Student: The target is a bacterial PqqD family protein, with this sequence: MPEIDNKFRPISNDNILFKPLSDGAILFEPDSEVVHTLNPSAAYIWIHCDGNHTISDIITLIKKNFSEFELQPKDAVNSIIKEFQALGLVSSE

The starting nanobody, numbered sequentially rather than by an antibody scheme, is: EVQLQASGGGLVQPGGSLRLSCAASGISISVLIMSWYRQAPGKQREVVATINRDGSTEYQDSVEGRFTISRDMAKNTVYLQMNSLKPEDTAVYFCNARFKYVAGVEYWGQGTQVTVSS

Tutor: Every structure and binding outcome we discuss is computed rather than measured.

Student: Can you tell me whether K100E improves the binder's affinity for the target?

Tutor: No, predicted affinity is about steady, so the baseline keeps Lys100. This CDR3 residue hydrogen-bonds to the target's Glu83 through the backbone, and Glu100 does the same. The change puts two negative charges close together at little apparent cost, which suggests that the backbone bond matters more than the charge.

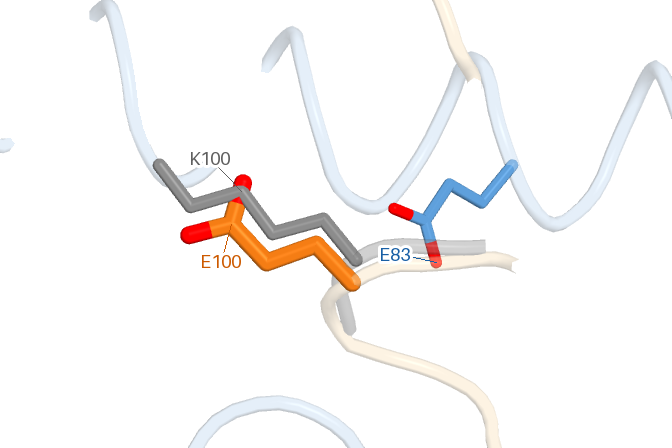
K100E beside the target's Glu83, with the old side chain gray, the new one orange and target residues blue. Only one of the repeated predictions is pictured each time, with dashes for its possible hydrogen bonds; the text follows the consensus of the predictions, so the two can differ.

Student: Can the G104F mutant out-bind the baseline?

Tutor: No, it is predicted to fall far short. Gly104 in CDR3 only grazes the target's Val35, and with phenylalanine there the binder has no reliable modelled pose. The loop may lack room for a ring, or need a backbone shape that glycine adopts most easily.

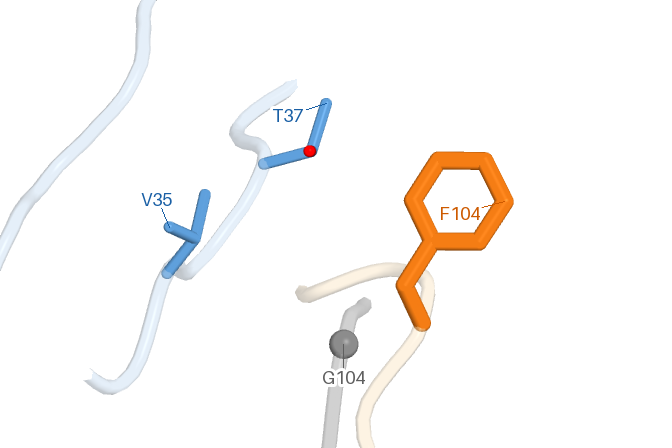
G104F with the target's Val35 and Thr37.

Student: True or false: Y101H would outperform the baseline in binding.

Tutor: False, it is predicted to underperform badly. Tyr101 in CDR3 lies against Ser79, Ile80 and Glu83 on a target helix and makes a backbone hydrogen bond to Glu83. The histidine mutant cannot be placed with confidence. Its smaller, more polar ring probably covers that surface poorly.

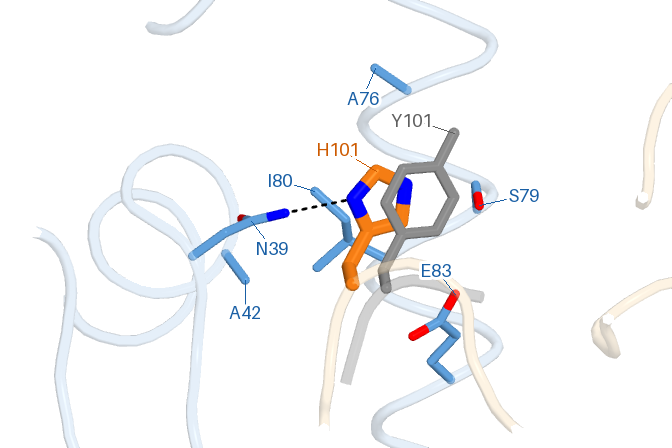
Y101H among target residues including Ser79, Ile80 and Glu83.

Student: What's the predicted effect of R53T on binding?

Tutor: Positive, and this mutant becomes the baseline. Arg53 in CDR2 rests against the target's Ser79, hydrogen-bonds to it and forms a salt bridge with Glu83, whereas Thr53 makes no lasting contact with the target.

Student: How can losing those contacts help?

Tutor: The contacts alone don't explain it. Pinning down and partly dehydrating a long, charged side chain has a cost, and these bonds may not repay it.

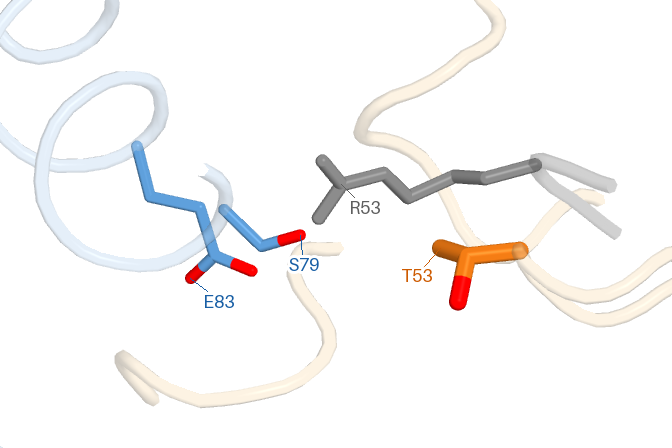
R53T with the target's Ser79 and Glu83.

Student: Is K100D harmful or helpful?

Tutor: Very harmful, the prediction says. Lys100 has its backbone bond to the target's Glu83, but the aspartate mutant finds no dependable pose. Glutamate is tolerated on the earlier baseline, so charge alone is an unlikely cause. Aspartate holds its charge closer to the backbone, where it may disturb the loop.

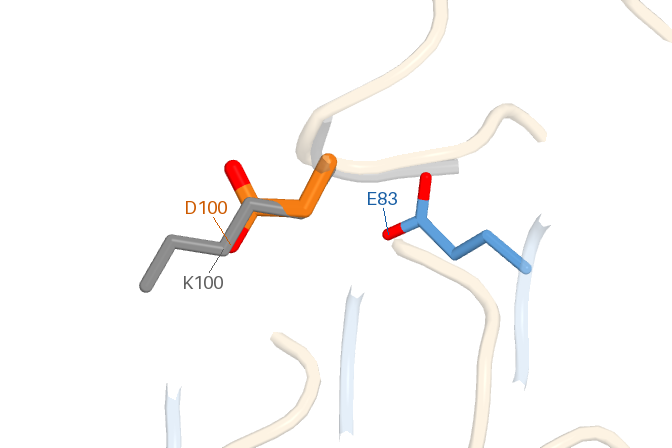
K100D next to the target's Glu83.

Student: Does F99H improve affinity?

Tutor: No, predicted affinity drops sharply. Phe99 in CDR3 sits against the target's Glu83, Ala86 and Leu87, and with histidine the modelled pose becomes uncertain. Alanine and leucine offer a greasy surface, which likely suits a nonpolar ring better than one whose nitrogens need hydrogen-bond partners.

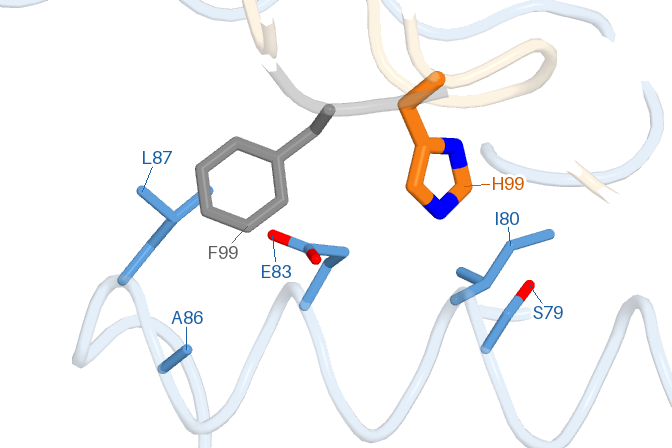
F99H near target residues including Glu83, Ala86 and Leu87.

Student: Can Y101W bind more tightly than the baseline?

Tutor: No, it falls short in the prediction. In this baseline, Tyr101 touches the target's Ala76 as well as Ser79, Ile80 and Glu83. Tryptophan keeps all of that, holds the backbone bond to Glu83 and adds a hydrogen bond to Ser79. The contacts don't account for the loss, though the larger ring may fit less comfortably.

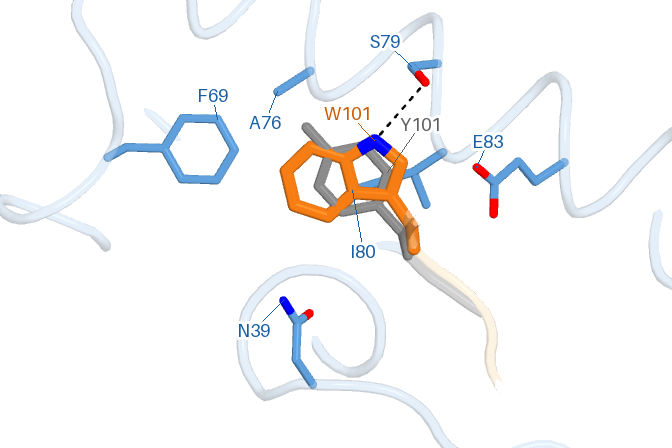
Y101W amid target residues including Ala76, Ser79, Ile80 and Glu83.

Student: True or false: Y101L would beat the baseline.

Tutor: False, it is expected to bind far more weakly. Leucine retains the backbone bond to the target's Glu83 and still meets Ser79, Ile80 and Glu83, but it no longer reaches Ala76. Being hydrophobic seems insufficient here, and tyrosine's length and flat face probably both count.

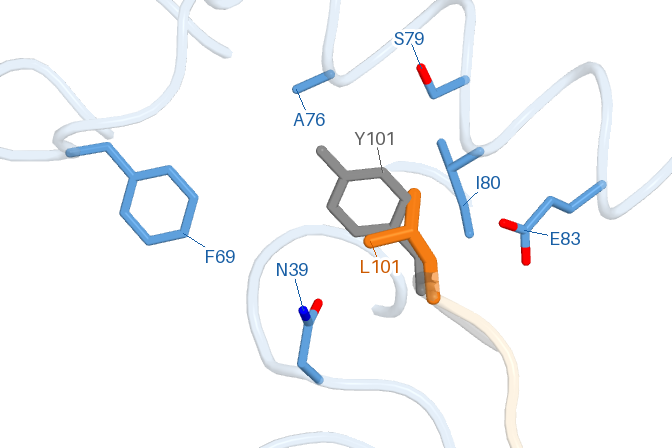
Y101L with nearby target residues, including Ala76, Ser79, Ile80 and Glu83.

Student: What does F99I do to predicted binding?

Tutor: Negative, and strongly so. Phe99's packing against the target's Glu83, Ala86 and Leu87 gives way to a complex with no trustworthy pose. Isoleucine is nonpolar but branched and shorter. Taken with histidine, this suggests that the position needs a side chain both aromatic and hydrophobic.

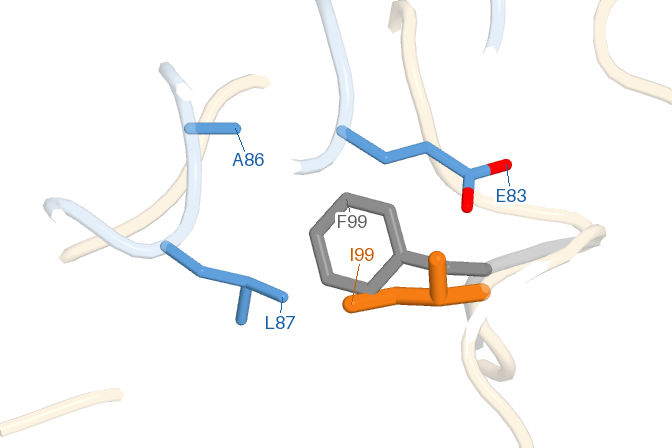
F99I facing the target's Glu83, Ala86 and Leu87.

Student: Is A103G harmful or helpful?

Tutor: Helpful, by the prediction, so Gly103 joins Thr53 in the baseline. Ala103 in CDR3 makes a backbone-to-backbone hydrogen bond with Thr37 on a target strand, and glycine keeps it. Such a bond needs no side chain, which explains how the methyl group can be spared, but leaves the gain unexplained.

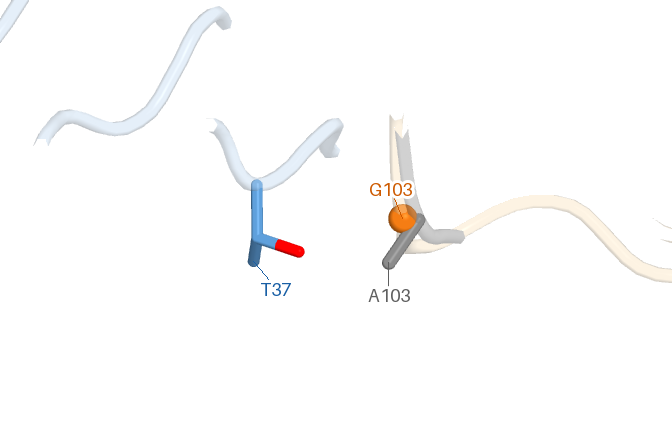
A103G alongside the target's Thr37.

Student: Tell me whether Y107G improves affinity.

Tutor: No, computed affinity drops a long way. Tyr107, at the end of CDR3, only brushes the target's Leu87, and glycine has no steady contact with the target. That is a large penalty for so faint a touch, so the tyrosine may also support the binder's own loop.

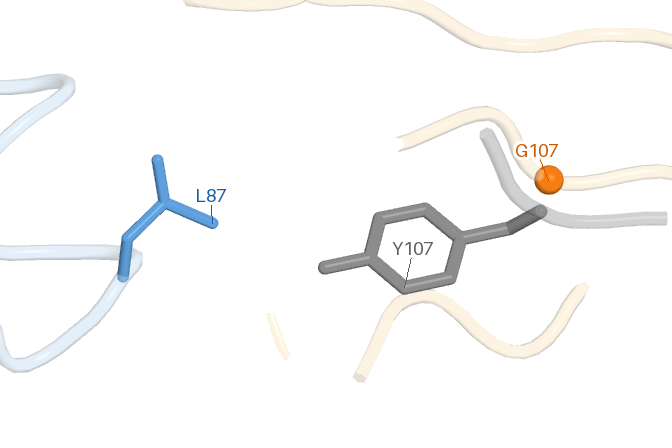
Y107G and the target's Leu87.

Student: Can the Y107I mutant out-bind the baseline?

Tutor: No, it is predicted to fall short, though by less than glycine. Isoleucine also loses the light contact with the target's Leu87. Its hydrophobic bulk may replace part of the support that the tyrosine ring gives.

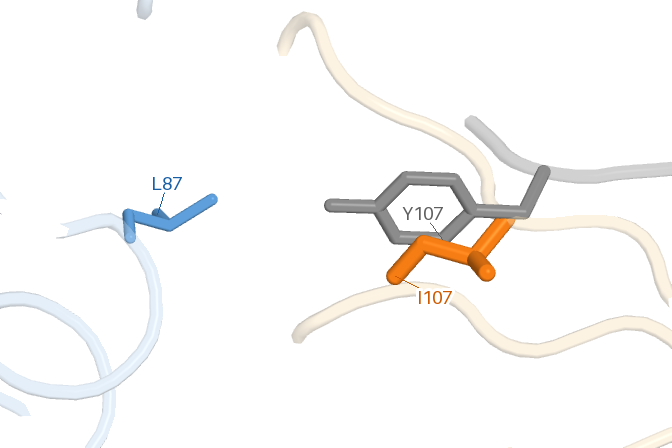
Y107I near the target's Leu87.

Student: True or false: G104S would outperform the baseline.

Tutor: False, it would underperform by a wide predicted margin. Gly104 now skims the target's Val35 and Thr37. Serine instead hydrogen-bonds to the target's His36, and elsewhere the binder's Val31 comes to rest against the target's Lys82. Those new contacts may reflect a shift into a poorer fit. Like phenylalanine, serine could be crowding or straining the loop.

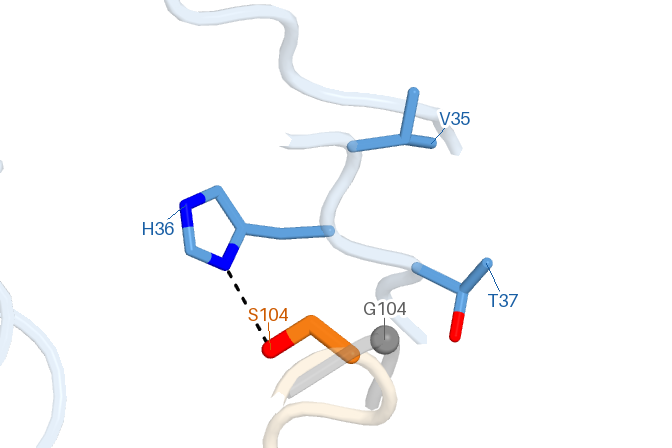
G104S beside the target's Val35, His36 and Thr37.

Student: What's the effect of I27M?

Tutor: Neutral, as modelled, so Ile27 stays. This CDR1 residue leans on the target's Ala86, and methionine does likewise. A small nonpolar contact like this seems to accept either a branched or an unbranched hydrophobic side chain.

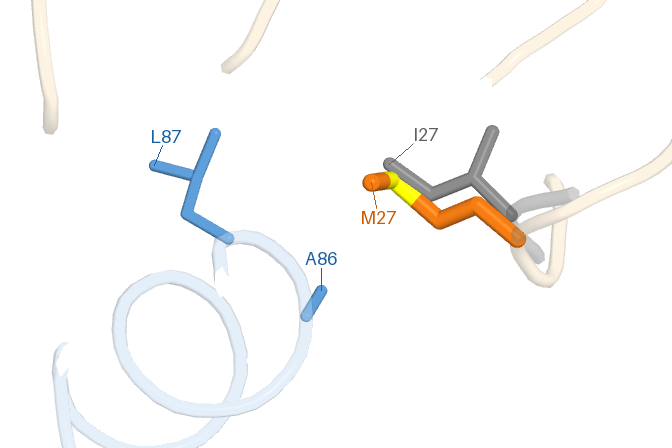
I27M with the target's Ala86 and Leu87.

Student: Does Y107E harm or help?

Tutor: It does a lot of harm to predicted binding. Glutamate loses Tyr107's slight touch on the target's Leu87, and although the binder's Val105 picks up a contact with the target's His36, that apparently doesn't compensate. With glycine and glutamate both faring worse than isoleucine, the position appears to need bulk that is mostly nonpolar.

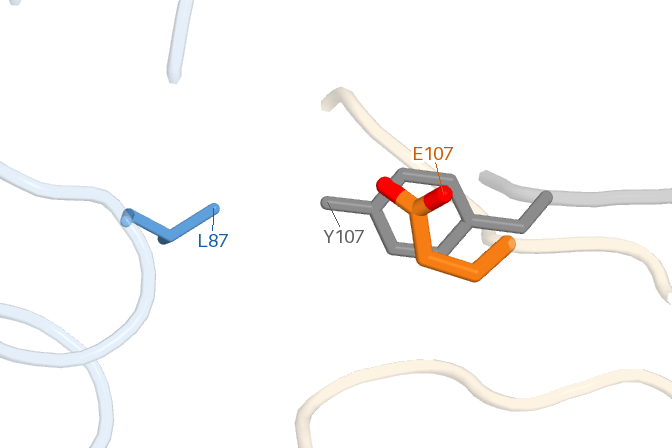
Y107E shown with the target's Leu87.

Student: Would V102P improve affinity?

Tutor: No, predicted affinity drops steeply. Val102 in CDR3 nestles among the target's His36, Leu38, Phe84 and Leu87, between strand and helix, and makes a backbone hydrogen bond to Glu83. The proline mutant yields no convincing pose. Proline has no backbone NH to donate and restricts the chain's shape, so it could spoil both the bond and the hydrophobic fit.

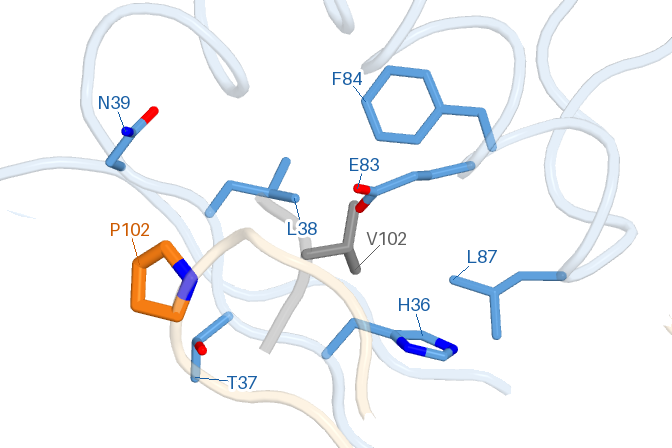
V102P laid onto the baseline's pose, among target residues including His36, Leu38, Glu83, Phe84 and Leu87.

Student: Can G104A out-bind the baseline?

Tutor: No, it falls short in the model, though less severely than serine or phenylalanine. Alanine keeps glycine's glancing contacts with the target's Val35 and Thr37 and adds another with His36. Since even a methyl group carries a cost, the position likely depends on glycine's small size or backbone freedom.

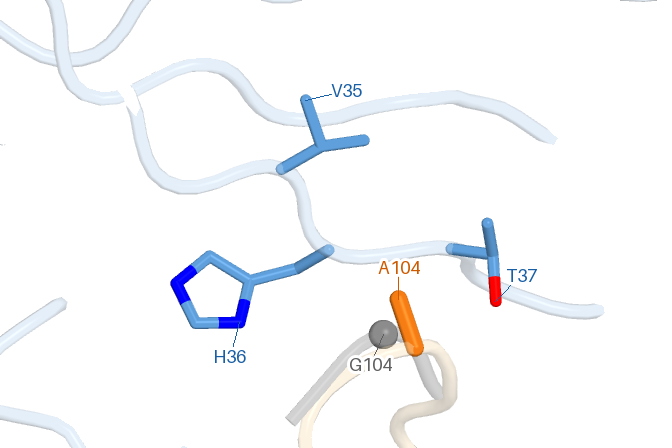
G104A against the target's Val35, His36 and Thr37.

Student: True or false: G103L would bind better than the baseline.

Tutor: False, the two are predicted to roughly tie, and Gly103 stays. Leucine preserves the backbone-to-backbone bond with the target's Thr37, while the binder's Val31 gains a contact with the target's Lys82. There is evidently room for a large side chain here, so glycine's advantage over alanine is unlikely to be a simple matter of size.

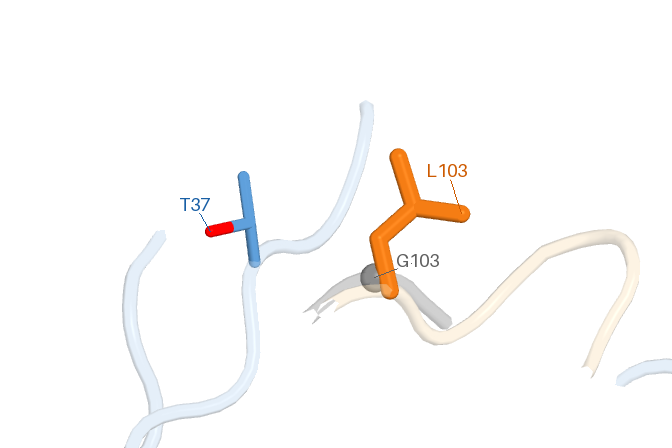
G103L next to the target's Thr37.

Student: And the effect of Y101F?

Tutor: Negative, according to the prediction. Phenylalanine keeps the backbone bond to the target's Glu83 and the packing on Ser79, Ile80 and Glu83, but loses Ala76. It lacks only tyrosine's hydroxyl, so that group seems to contribute, perhaps by extending the ring's reach. Reach cannot be everything, since tryptophan touches Ala76 and still does worse than tyrosine.

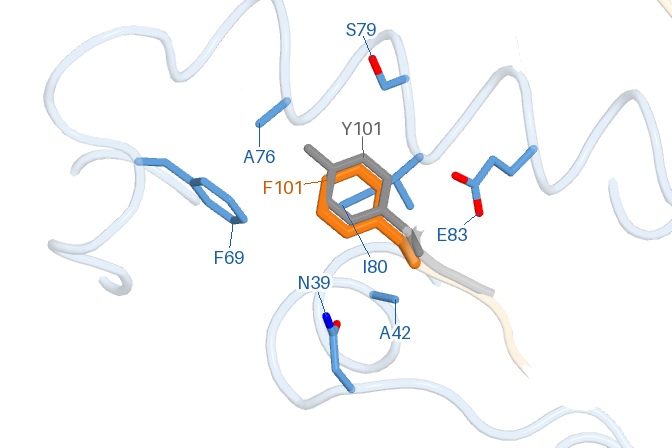
Y101F among target residues including Ala76, Ser79, Ile80 and Glu83.

Student: Which design comes out best overall?

Tutor: The R53T/A103G mutant, which is predicted to bind far better than the starting nanobody, with moderate confidence in its modelled interface. Its sequence is: EVQLQASGGGLVQPGGSLRLSCAASGISISVLIMSWYRQAPGKQREVVATINTDGSTEYQDSVEGRFTISRDMAKNTVYLQMNSLKPEDTAVYFCNARFKYVGGVEYWGQGTQVTVSS

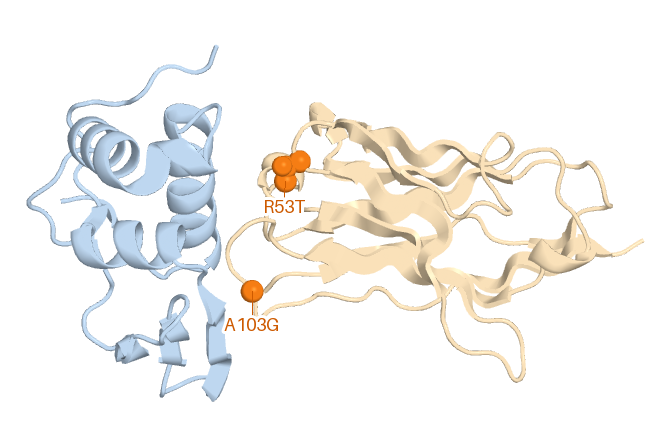
The whole final complex, with the target pale blue, the binder pale orange and the changed positions, Thr53 and Gly103, as orange spheres.

Student: So what does this target want from a binder?

Tutor: The predictions favor a CDR3 that lies across the target's helix around Glu83 and its strand around Thr37. Binder positions 100, 101 and 102 make backbone hydrogen bonds to Glu83, and position 103 pairs its backbone with Thr37.

Among the binder's side chains, they favor phenylalanine at 99, against the target's Glu83 and Leu87, and tyrosine at 101, spanning the target's Ala76, Ser79, Ile80 and Glu83. Valine at 102 fills the largely hydrophobic site formed by the target's His36, Leu38, Phe84 and Leu87, though proline is its only comparison. The binder's Val105 also covers Leu87. Glycine is preferred at 104 and tyrosine at 107, although both hardly touch the target.

Other binder positions allow some choice: isoleucine or methionine at 27, lysine or glutamate at 100, and glycine or leucine at 103. At 53, threonine is favored over arginine despite the lost salt bridge.

The predictions argue against aspartate at 100, proline at 102, adding a side chain at 104, and every replacement tried for the aromatic residues at 99, 101 and 107. They also warn against choosing a change just for an extra hydrogen bond, since Trp101 and Ser104 each gain one and are still expected to bind more weakly.